# Editing an antibody Fv against a TraR/DksA family regulator

The target was a TraR/DksA family transcriptional regulator from Pseudonocardia.

Target sequence: MPVTTHRPPPQRPGRRPGRRPGRREPDPPQLAGLRAALQAERRFRVEQLAVPPSAAVDPDGTALAEVRAAVLDGARRALTDIDDALAAMRQGRYTRCRGCAGPIPWVLLQAIPRTRLCPACQATAVDDAR

Starting Fv, numbered sequentially along each chain: VH: QVQLVQSGAEVKKPGSSVKVSCKASGYTFTSYSMHWVRQAPGQGLEWIGYIFPLIGWIEYNQKFKDKATITADESTNTAYMELSSLRSEDTAVYYCARAGEGLGYWGQGTLVTVSS VL: DIQMTQSPSTLSASVGDRVTITCSASSSVNRVHWYQQKPGKAPKLLIYTTSKLYSGVPARFSGSGSGTEFTLTISSLQPDDFATYYCHQHSPSSFTFGQGTKVEVK

Predicted complex (target, then binder):
Amino acid sequence: MPVTTHRPPPQRPGRRPGRRPGRREPDPPQLAGLRAALQAERRFRVEQLAVPPSAAVDPDGTALAEVRAAVLDGARRALTDIDDALAAMRQGRYTRCRGCAGPIPWVLLQAIPRTRLCPACQATAVDDAR
Amino acid sequence: QVQLVQSGAEVKKPGSSVKVSCKASGYTFTSYSMHWVRQAPGQGLEWIGYIFPLIGWIEYNQKFKDKATITADESTNTAYMELSSLRSEDTAVYYCARAGEGLGYWGQGTLVTVSS
Amino acid sequence: DIQMTQSPSTLSASVGDRVTITCSASSSVNRVHWYQQKPGKAPKLLIYTTSKLYSGVPARFSGSGSGTEFTLTISSLQPDDFATYYCHQHSPSSFTFGQGTKVEVK
């Protein structure tokens, strides 16, 4: 009988039971990059909210006010998500969906670093603000 | 203000295909996943799958992966579900529903009738 | 796949009754959503995330539970509440509804 040396196969994280294509955990450098992206977006949203109302006024003021209100609403929702995402990073829960507790795919975190929801649960961040 | 308006009822023969549309308005289409749910006459709700348009992420209930094809057109804010190789058991009302924590907004439903 | 079993399947009740519907999961789930459906209409979300009341839903509706056992309660049934109710769970690779509970006039 030939002597067979057996060594354990390398661990392959992409073939674990229950994993789907495009679902992997970010490593520490990837998390640092996402944190930096969140911090940059946070600065942008804070600046967006600090802009004073425009002096330009139409006679009704309705159309410009509605656009401005929508922009500020979006910025506030984004800030809520960003702050929750940064907190989730500190608490080790960044890759877990707030909606179902399942994993948030890496490809989604790359596209929307502030998301707290997996693709199935995707909704605006402020539906249920606390 | 959020509205999901589906295409009209369809009567189909066995073996054919049907494509149901769901036109969304009143929100940013790419920021929400769209789910498809069916209800056969006198039966409960059955999940088919969803699409998240921003990144083209699609998942199917395993039961439907060879039956349904879910797509979206971002330029028209419209989600689609195509059913192939129709059988009489596919007779149902088909709903689109926008994701969230729960399915908060539903289309009016599309009756697909498959009869010889 | 996680099975959701509702109890009872049908419930006869009178206006003013306290109605309780249960939903049992075949394995632990984090949250359950509840929907109301009337004949010929799309479902309406009532309760999301187990216990949160959806916008515009009357305060007589409430939800509770954890793990494998969840309940929907109507504290004082109104004529508008005769309908079919569904529980719903989402977990990775599993999106399932209960079979429904029809609440009908006694």

Nothing here was measured: every structure and every effect on binding is a prediction.

## Heavy-chain CDR-H1 and CDR-H2

The first variant combined heavy-chain Y32F, Y50F and F52W. Tyr32 had hydrogen-bonded to target Thr124 and Tyr50 to the backbone of target Ala120, while Phe52 lay against target Leu108, Ile112, Pro119 and Gln122. The predicted fit was worse than the starting design's, with no reliable pose. Losing two hydroxyls or enlarging the ring could each explain that.

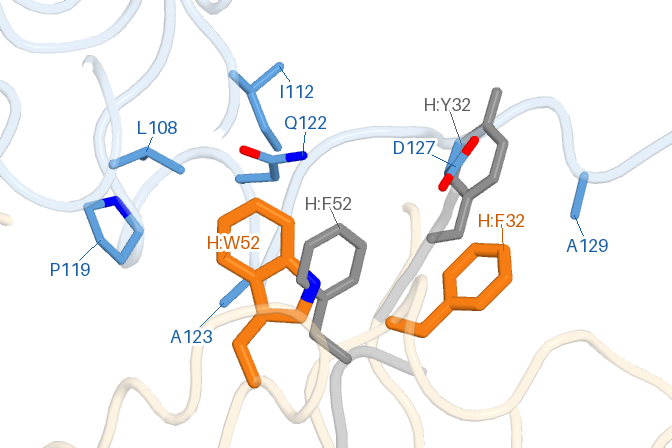
Heavy-chain F52W and Y32F near target Leu108, Ile112, Pro119 and Ala123, with old side chains gray, new ones orange and target residues blue. The close-ups each come from a single predicted structure, whose polar contacts are dashed; the text goes by what most predictions agree on, which may be fewer bonds.

Heavy-chain E59F replaced a glutamate that had no steady target contact. The computed verdict was sharply reduced binding. The variant could not be placed with confidence, and the contacts did not explain why.

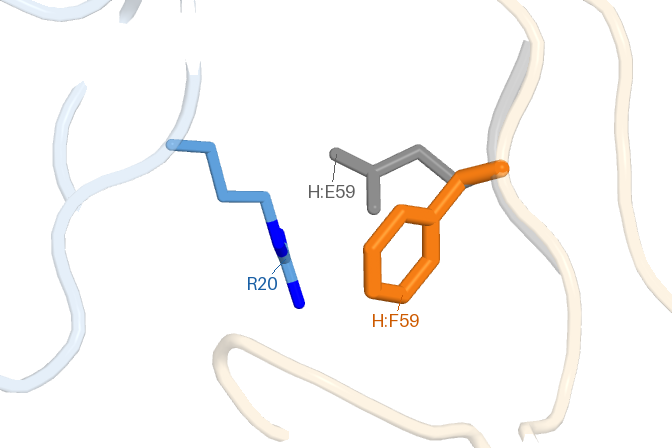
Heavy-chain E59F laid onto the earlier design's pose, with target Arg20.

## Light-chain CDR-L1

Light-chain N30F replaced an asparagine that hydrogen-bonded to the backbone of target Cys100. It improved predicted binding and became the working design. The pose shifted, and Phe30 rested on target Gly99, Cys100 and Ala101. Those small residues probably left a surface that a flat ring could cover, outweighing the lost hydrogen bond and the contacts given up by heavy-chain Tyr32 and light-chain Arg31.

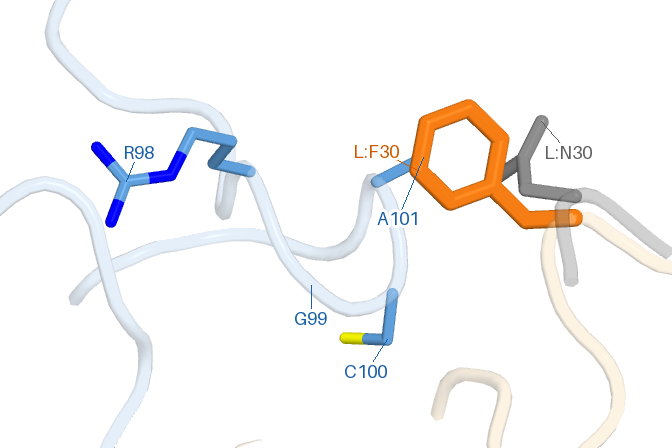
Light-chain N30F beside target Gly99, Cys100 and Ala101, with the old binder laid onto the new pose.

## Around target residues 120 to 124

Heavy-chain I58L and G100R came with light-chain H90T. Ile58 had no steady contact, Gly100 grazed target Cys121, Gln122 and Ala123, and His90 sat against target Cys100, Ala120 and Cys121. Modelled binding was far weaker than in the working design, and no dependable pose emerged. Arginine may have been too large for the glycine's place, though no edit was isolated.

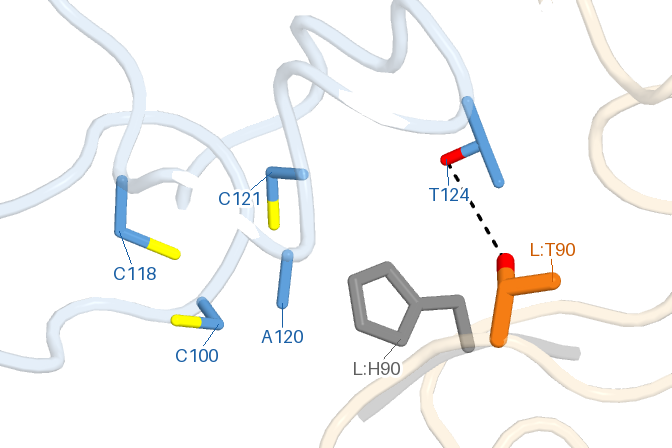
Light-chain H90T with target Cys100, Ala120 and Cys121.

Next were heavy-chain F52N, G56R and G100Y. Phe52 had covered target Leu108, Ile112 and Gln122, Gly56 had skimmed target His6, and Gly100 had brushed target residues 121 to 123. This variant was expected to fall far short of the working design, and it also lacked a reliable pose. Crowding at position 100 was again plausible, but so was the cost of putting a small polar residue on a hydrophobic patch.

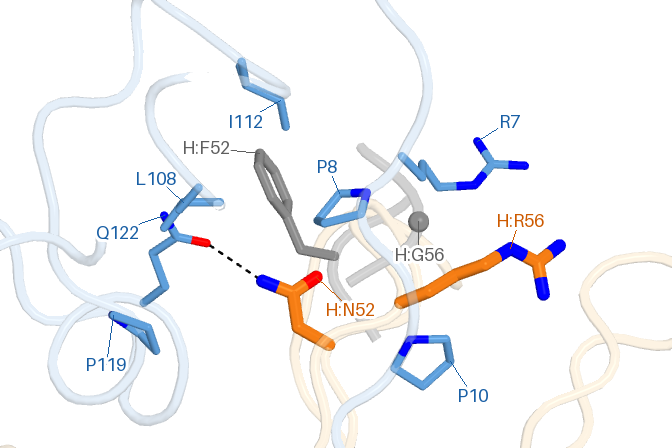
Heavy-chain F52N and G56R with target Arg7, Pro10, Leu108 and Ile112.

Heavy-chain S31R, G56D and E101D changed three lightly engaged residues. Ser31 had grazed target Gln122 through Thr124 and Val126, and Gly56 target His6. Glu101, originally salt-bridged to target Arg98, now only brushed it. The model suggested tighter binding, and all three edits entered the working design. In a shifted pose, Arg31 lay against target Thr124, while Asp56 just reached target Pro10 and Asp101 target Gly99. Arginine's longer reach may have helped, but the gain belonged to the set.

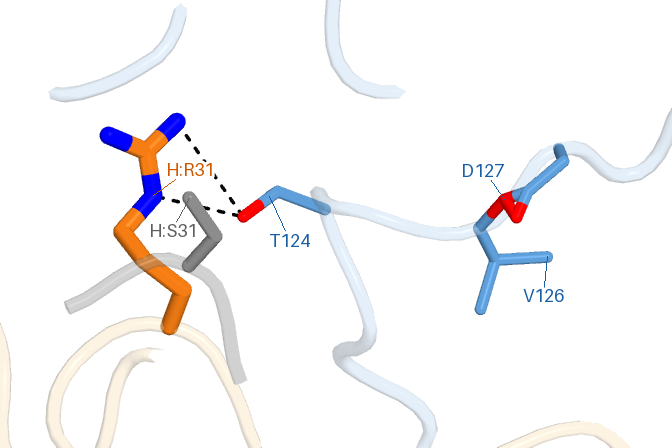
Heavy-chain S31R with target Thr124, Val126 and Asp127.

## CDR-H2 and CDR-L3

Heavy-chain F52L and L54M were joined by light-chain P92R. Phe52 had contacted target Leu108, Ile112 and Gln122, Leu54 target Ile112, and Pro92 target Gly102 and Pro103. The predicted interface was poorer than the working design's. Met54 kept Ile112 and Leu52 traded it for Pro119, but Arg92 found no steady partner. The pose moved, costing heavy-chain Ser33 and Tyr50 their hydrogen bonds to target Gln122 and Ala120, respectively. Those losses probably mattered, whichever edit caused them.

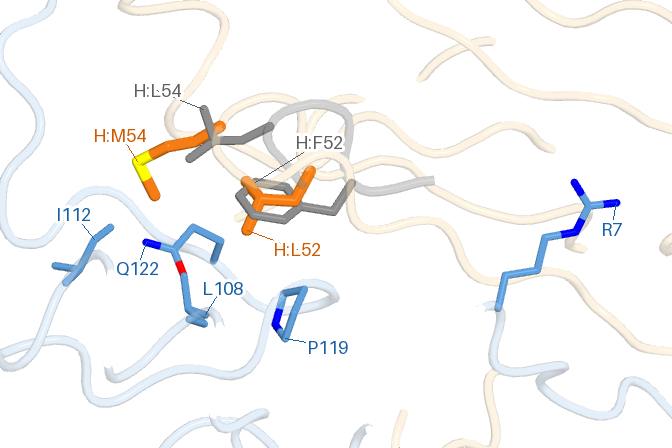
Heavy-chain F52L and L54M with target Leu108, Ile112, Pro119 and Gln122.

Light-chain H90K replaced the histidine lying against target Cys100 and Ala120. The computed verdict was essentially unchanged binding, so His90 stayed. Lys90 settled against target Cys121 in a shifted pose, apparently exchanging one set of contacts for another of similar worth.

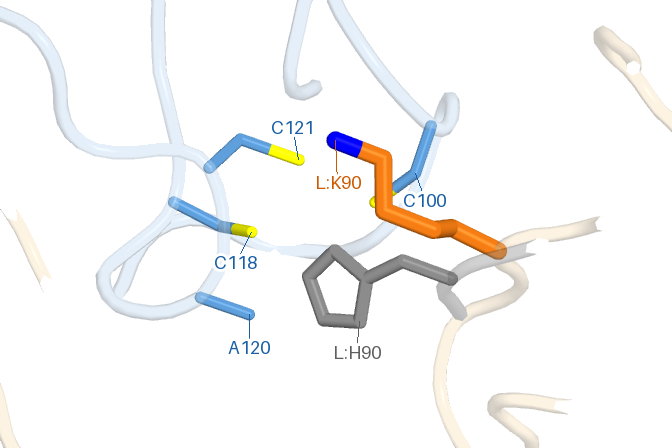
Light-chain H90K with target Cys100, Ala120 and Cys121.

Heavy-chain L54K changed the leucine resting on target Ile112. It reduced predicted binding. Lys54 still reached Ile112, although the pose shifted. A charged, flexible side chain was probably a poorer partner for isoleucine than a compact hydrophobic one.

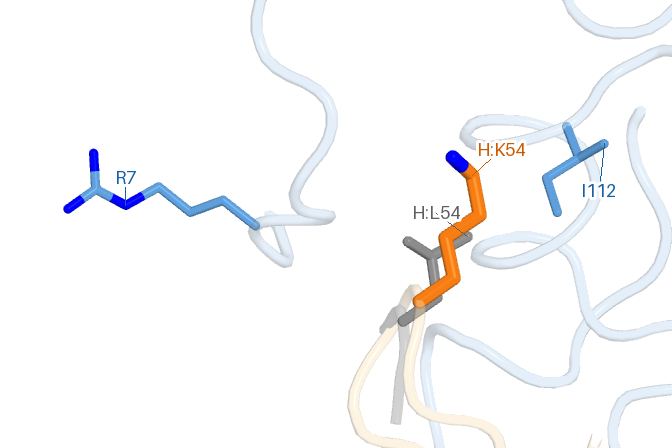
Heavy-chain L54K with target Arg7 and Ile112.

Heavy-chain W57Q removed an indole that spanned target Gly22, Arg23, Pro105, Val107 and Pro119. Modelled binding was much weaker than in the working design, with no trustworthy pose. Glutamine presumably could not replace such a broad surface against two prolines and a valine.

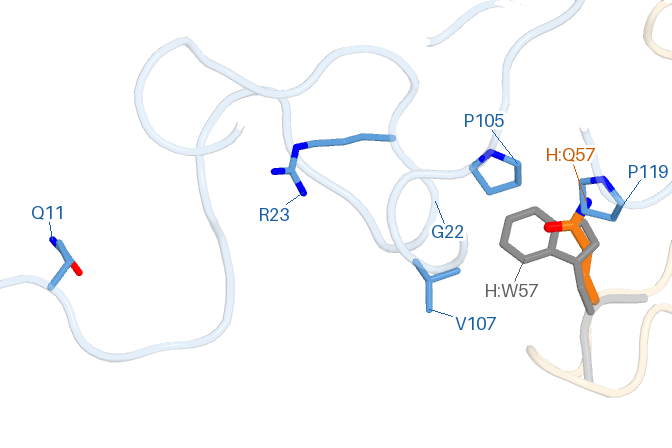
Heavy-chain W57Q with target Arg23, Pro105, Val107 and Pro119.

## Around target residues 98 to 100

Heavy-chain D101L replaced an aspartate that only skimmed target Gly99. The variant was expected to surpass the working design, and it took its place. Leu101 made just glancing contact with target Arg98, Gly99 and Leu117. The gain may have come from removing a charge that had no partner, since there was little new packing to explain it.

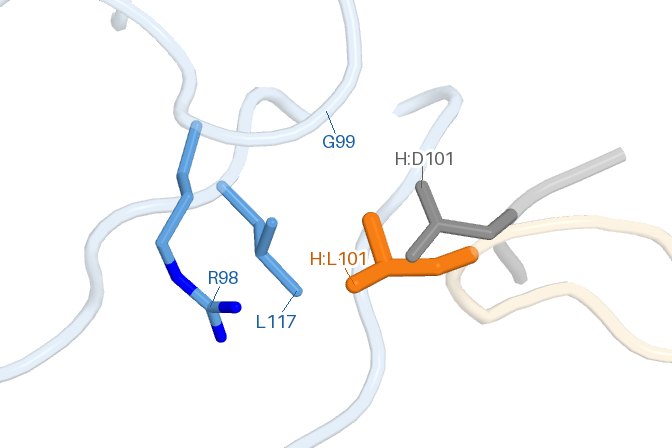
Heavy-chain D101L with target Arg98, Gly99 and Leu117.

Light-chain S91D changed a serine that grazed target Cys100. The model suggested looser binding. Asp91 had no steady contact, and heavy-chain Arg31 lost its hold on target Thr124, although heavy-chain Tyr32 gained hydrogen bonds to target Thr124 and Asp127. An unpaired charge at the interface may have been the cost.

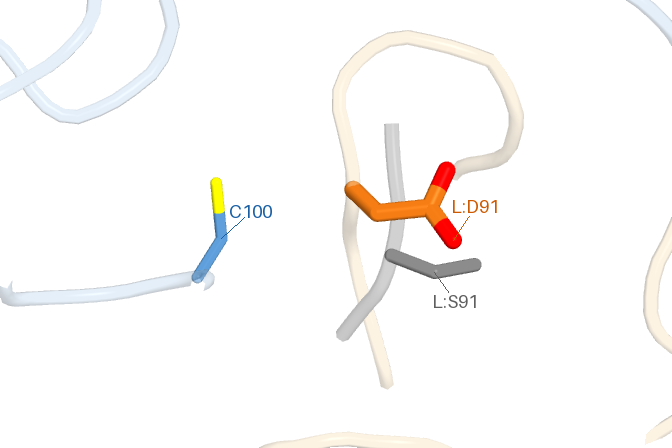
Light-chain S91D with target Cys100.

Light-chain R31M replaced an arginine that by now only brushed target Gly99. The predicted fit was about equal to the working design's, and the arginine was kept. Met31 lightly touched target Arg98 and Gly99, while light-chain His90 lost contact with target Ala120. Neither side chain at position 31 seemed to contribute much.

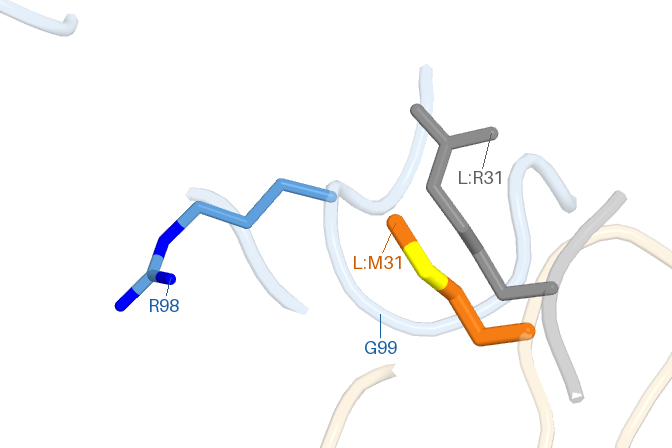
Light-chain R31M with target Arg98 and Gly99.

## Facing target Pro119 and Ala120

Heavy-chain Y50L replaced the tyrosine that lay against target Pro119 and Ala120 and hydrogen-bonded to the Ala120 backbone. The computed verdict was reduced binding. Leu50 kept only the packing on Ala120. As the pose shifted, heavy-chain Arg31 and Ser33 lost their backbone hydrogen bonds to the target, and new contacts, including a salt bridge from heavy-chain Asp56 to target Arg7, did not compensate. The tyrosine's hydroxyl may have helped hold this region in register, which would also fit the earlier variant containing Y50F.

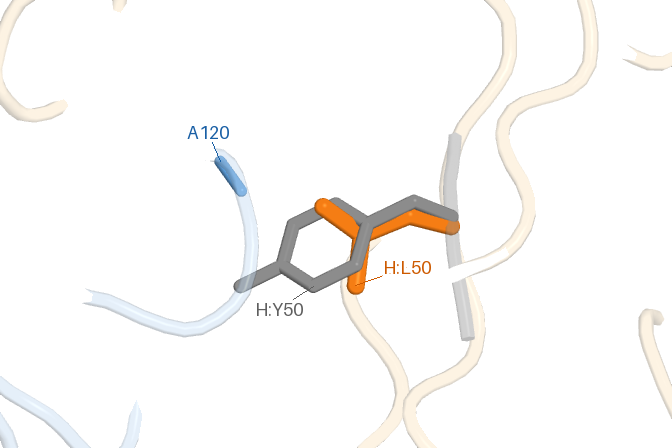
Heavy-chain Y50L with target Ala120, the old binder laid onto the new pose.

## The resulting design and the target's preferences

The best design carried light-chain N30F and heavy-chain S31R, G56D and E101L, the last reached by way of aspartate. It was predicted to bind far better than the starting Fv, with a confidently modelled interface.

Final sequence: VH: QVQLVQSGAEVKKPGSSVKVSCKASGYTFTRYSMHWVRQAPGQGLEWIGYIFPLIDWIEYNQKFKDKATITADESTNTAYMELSSLRSEDTAVYYCARAGLGLGYWGQGTLVTVSS VL: DIQMTQSPSTLSASVGDRVTITCSASSSVFRVHWYQQKPGKAPKLLIYTTSKLYSGVPARFSGSGSGTEFTLTISSLQPDDFATYYCHQHSPSSFTFGQGTKVEVK

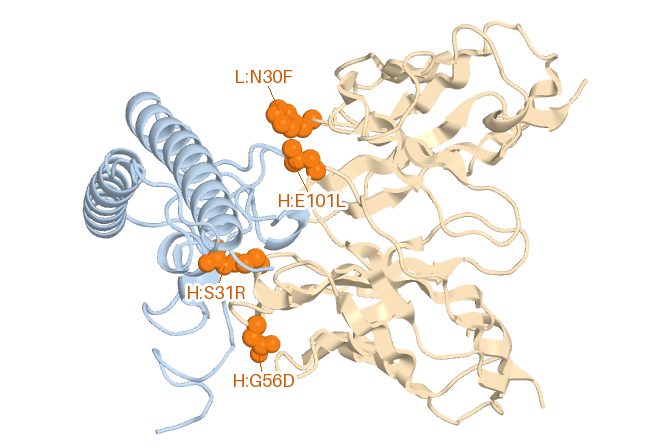
The whole final complex, with the target pale blue, the binder pale orange and side chains that differ from the start as orange spheres.

The predictions favored hydrophobic cover for target Pro105, Val107, Leu108, Ile112 and Pro119. Heavy-chain Trp57 and Leu54 had the clearest support from single edits, with Phe52 and Ile55 completing the patch. Along target residues 119 to 124, the models favored hydrogen bonds to the backbone, supplied by heavy-chain Arg31, Tyr32, Ser33, His35 and Tyr50. Arg31 did sit near the like charge of target Arg114, and its benefit was never tested alone.

Over target residues 99 to 101, the predictions preferred an aromatic ring at light-chain 30, and at heavy-chain 101 they preferred leucine to aspartate. Light-chain Pro92 covered target Gly102 and Pro103, while light-chain positions 90 and 31 tolerated lysine and methionine, respectively.

The predictions argued against glutamine at heavy-chain 57, leucine at heavy-chain 50, phenylalanine at heavy-chain 59, and added charge at heavy-chain 54 or light-chain 91. Replacing heavy-chain Phe52 or putting bulk at heavy-chain Gly100 also looked risky, though those edits appeared only in combinations.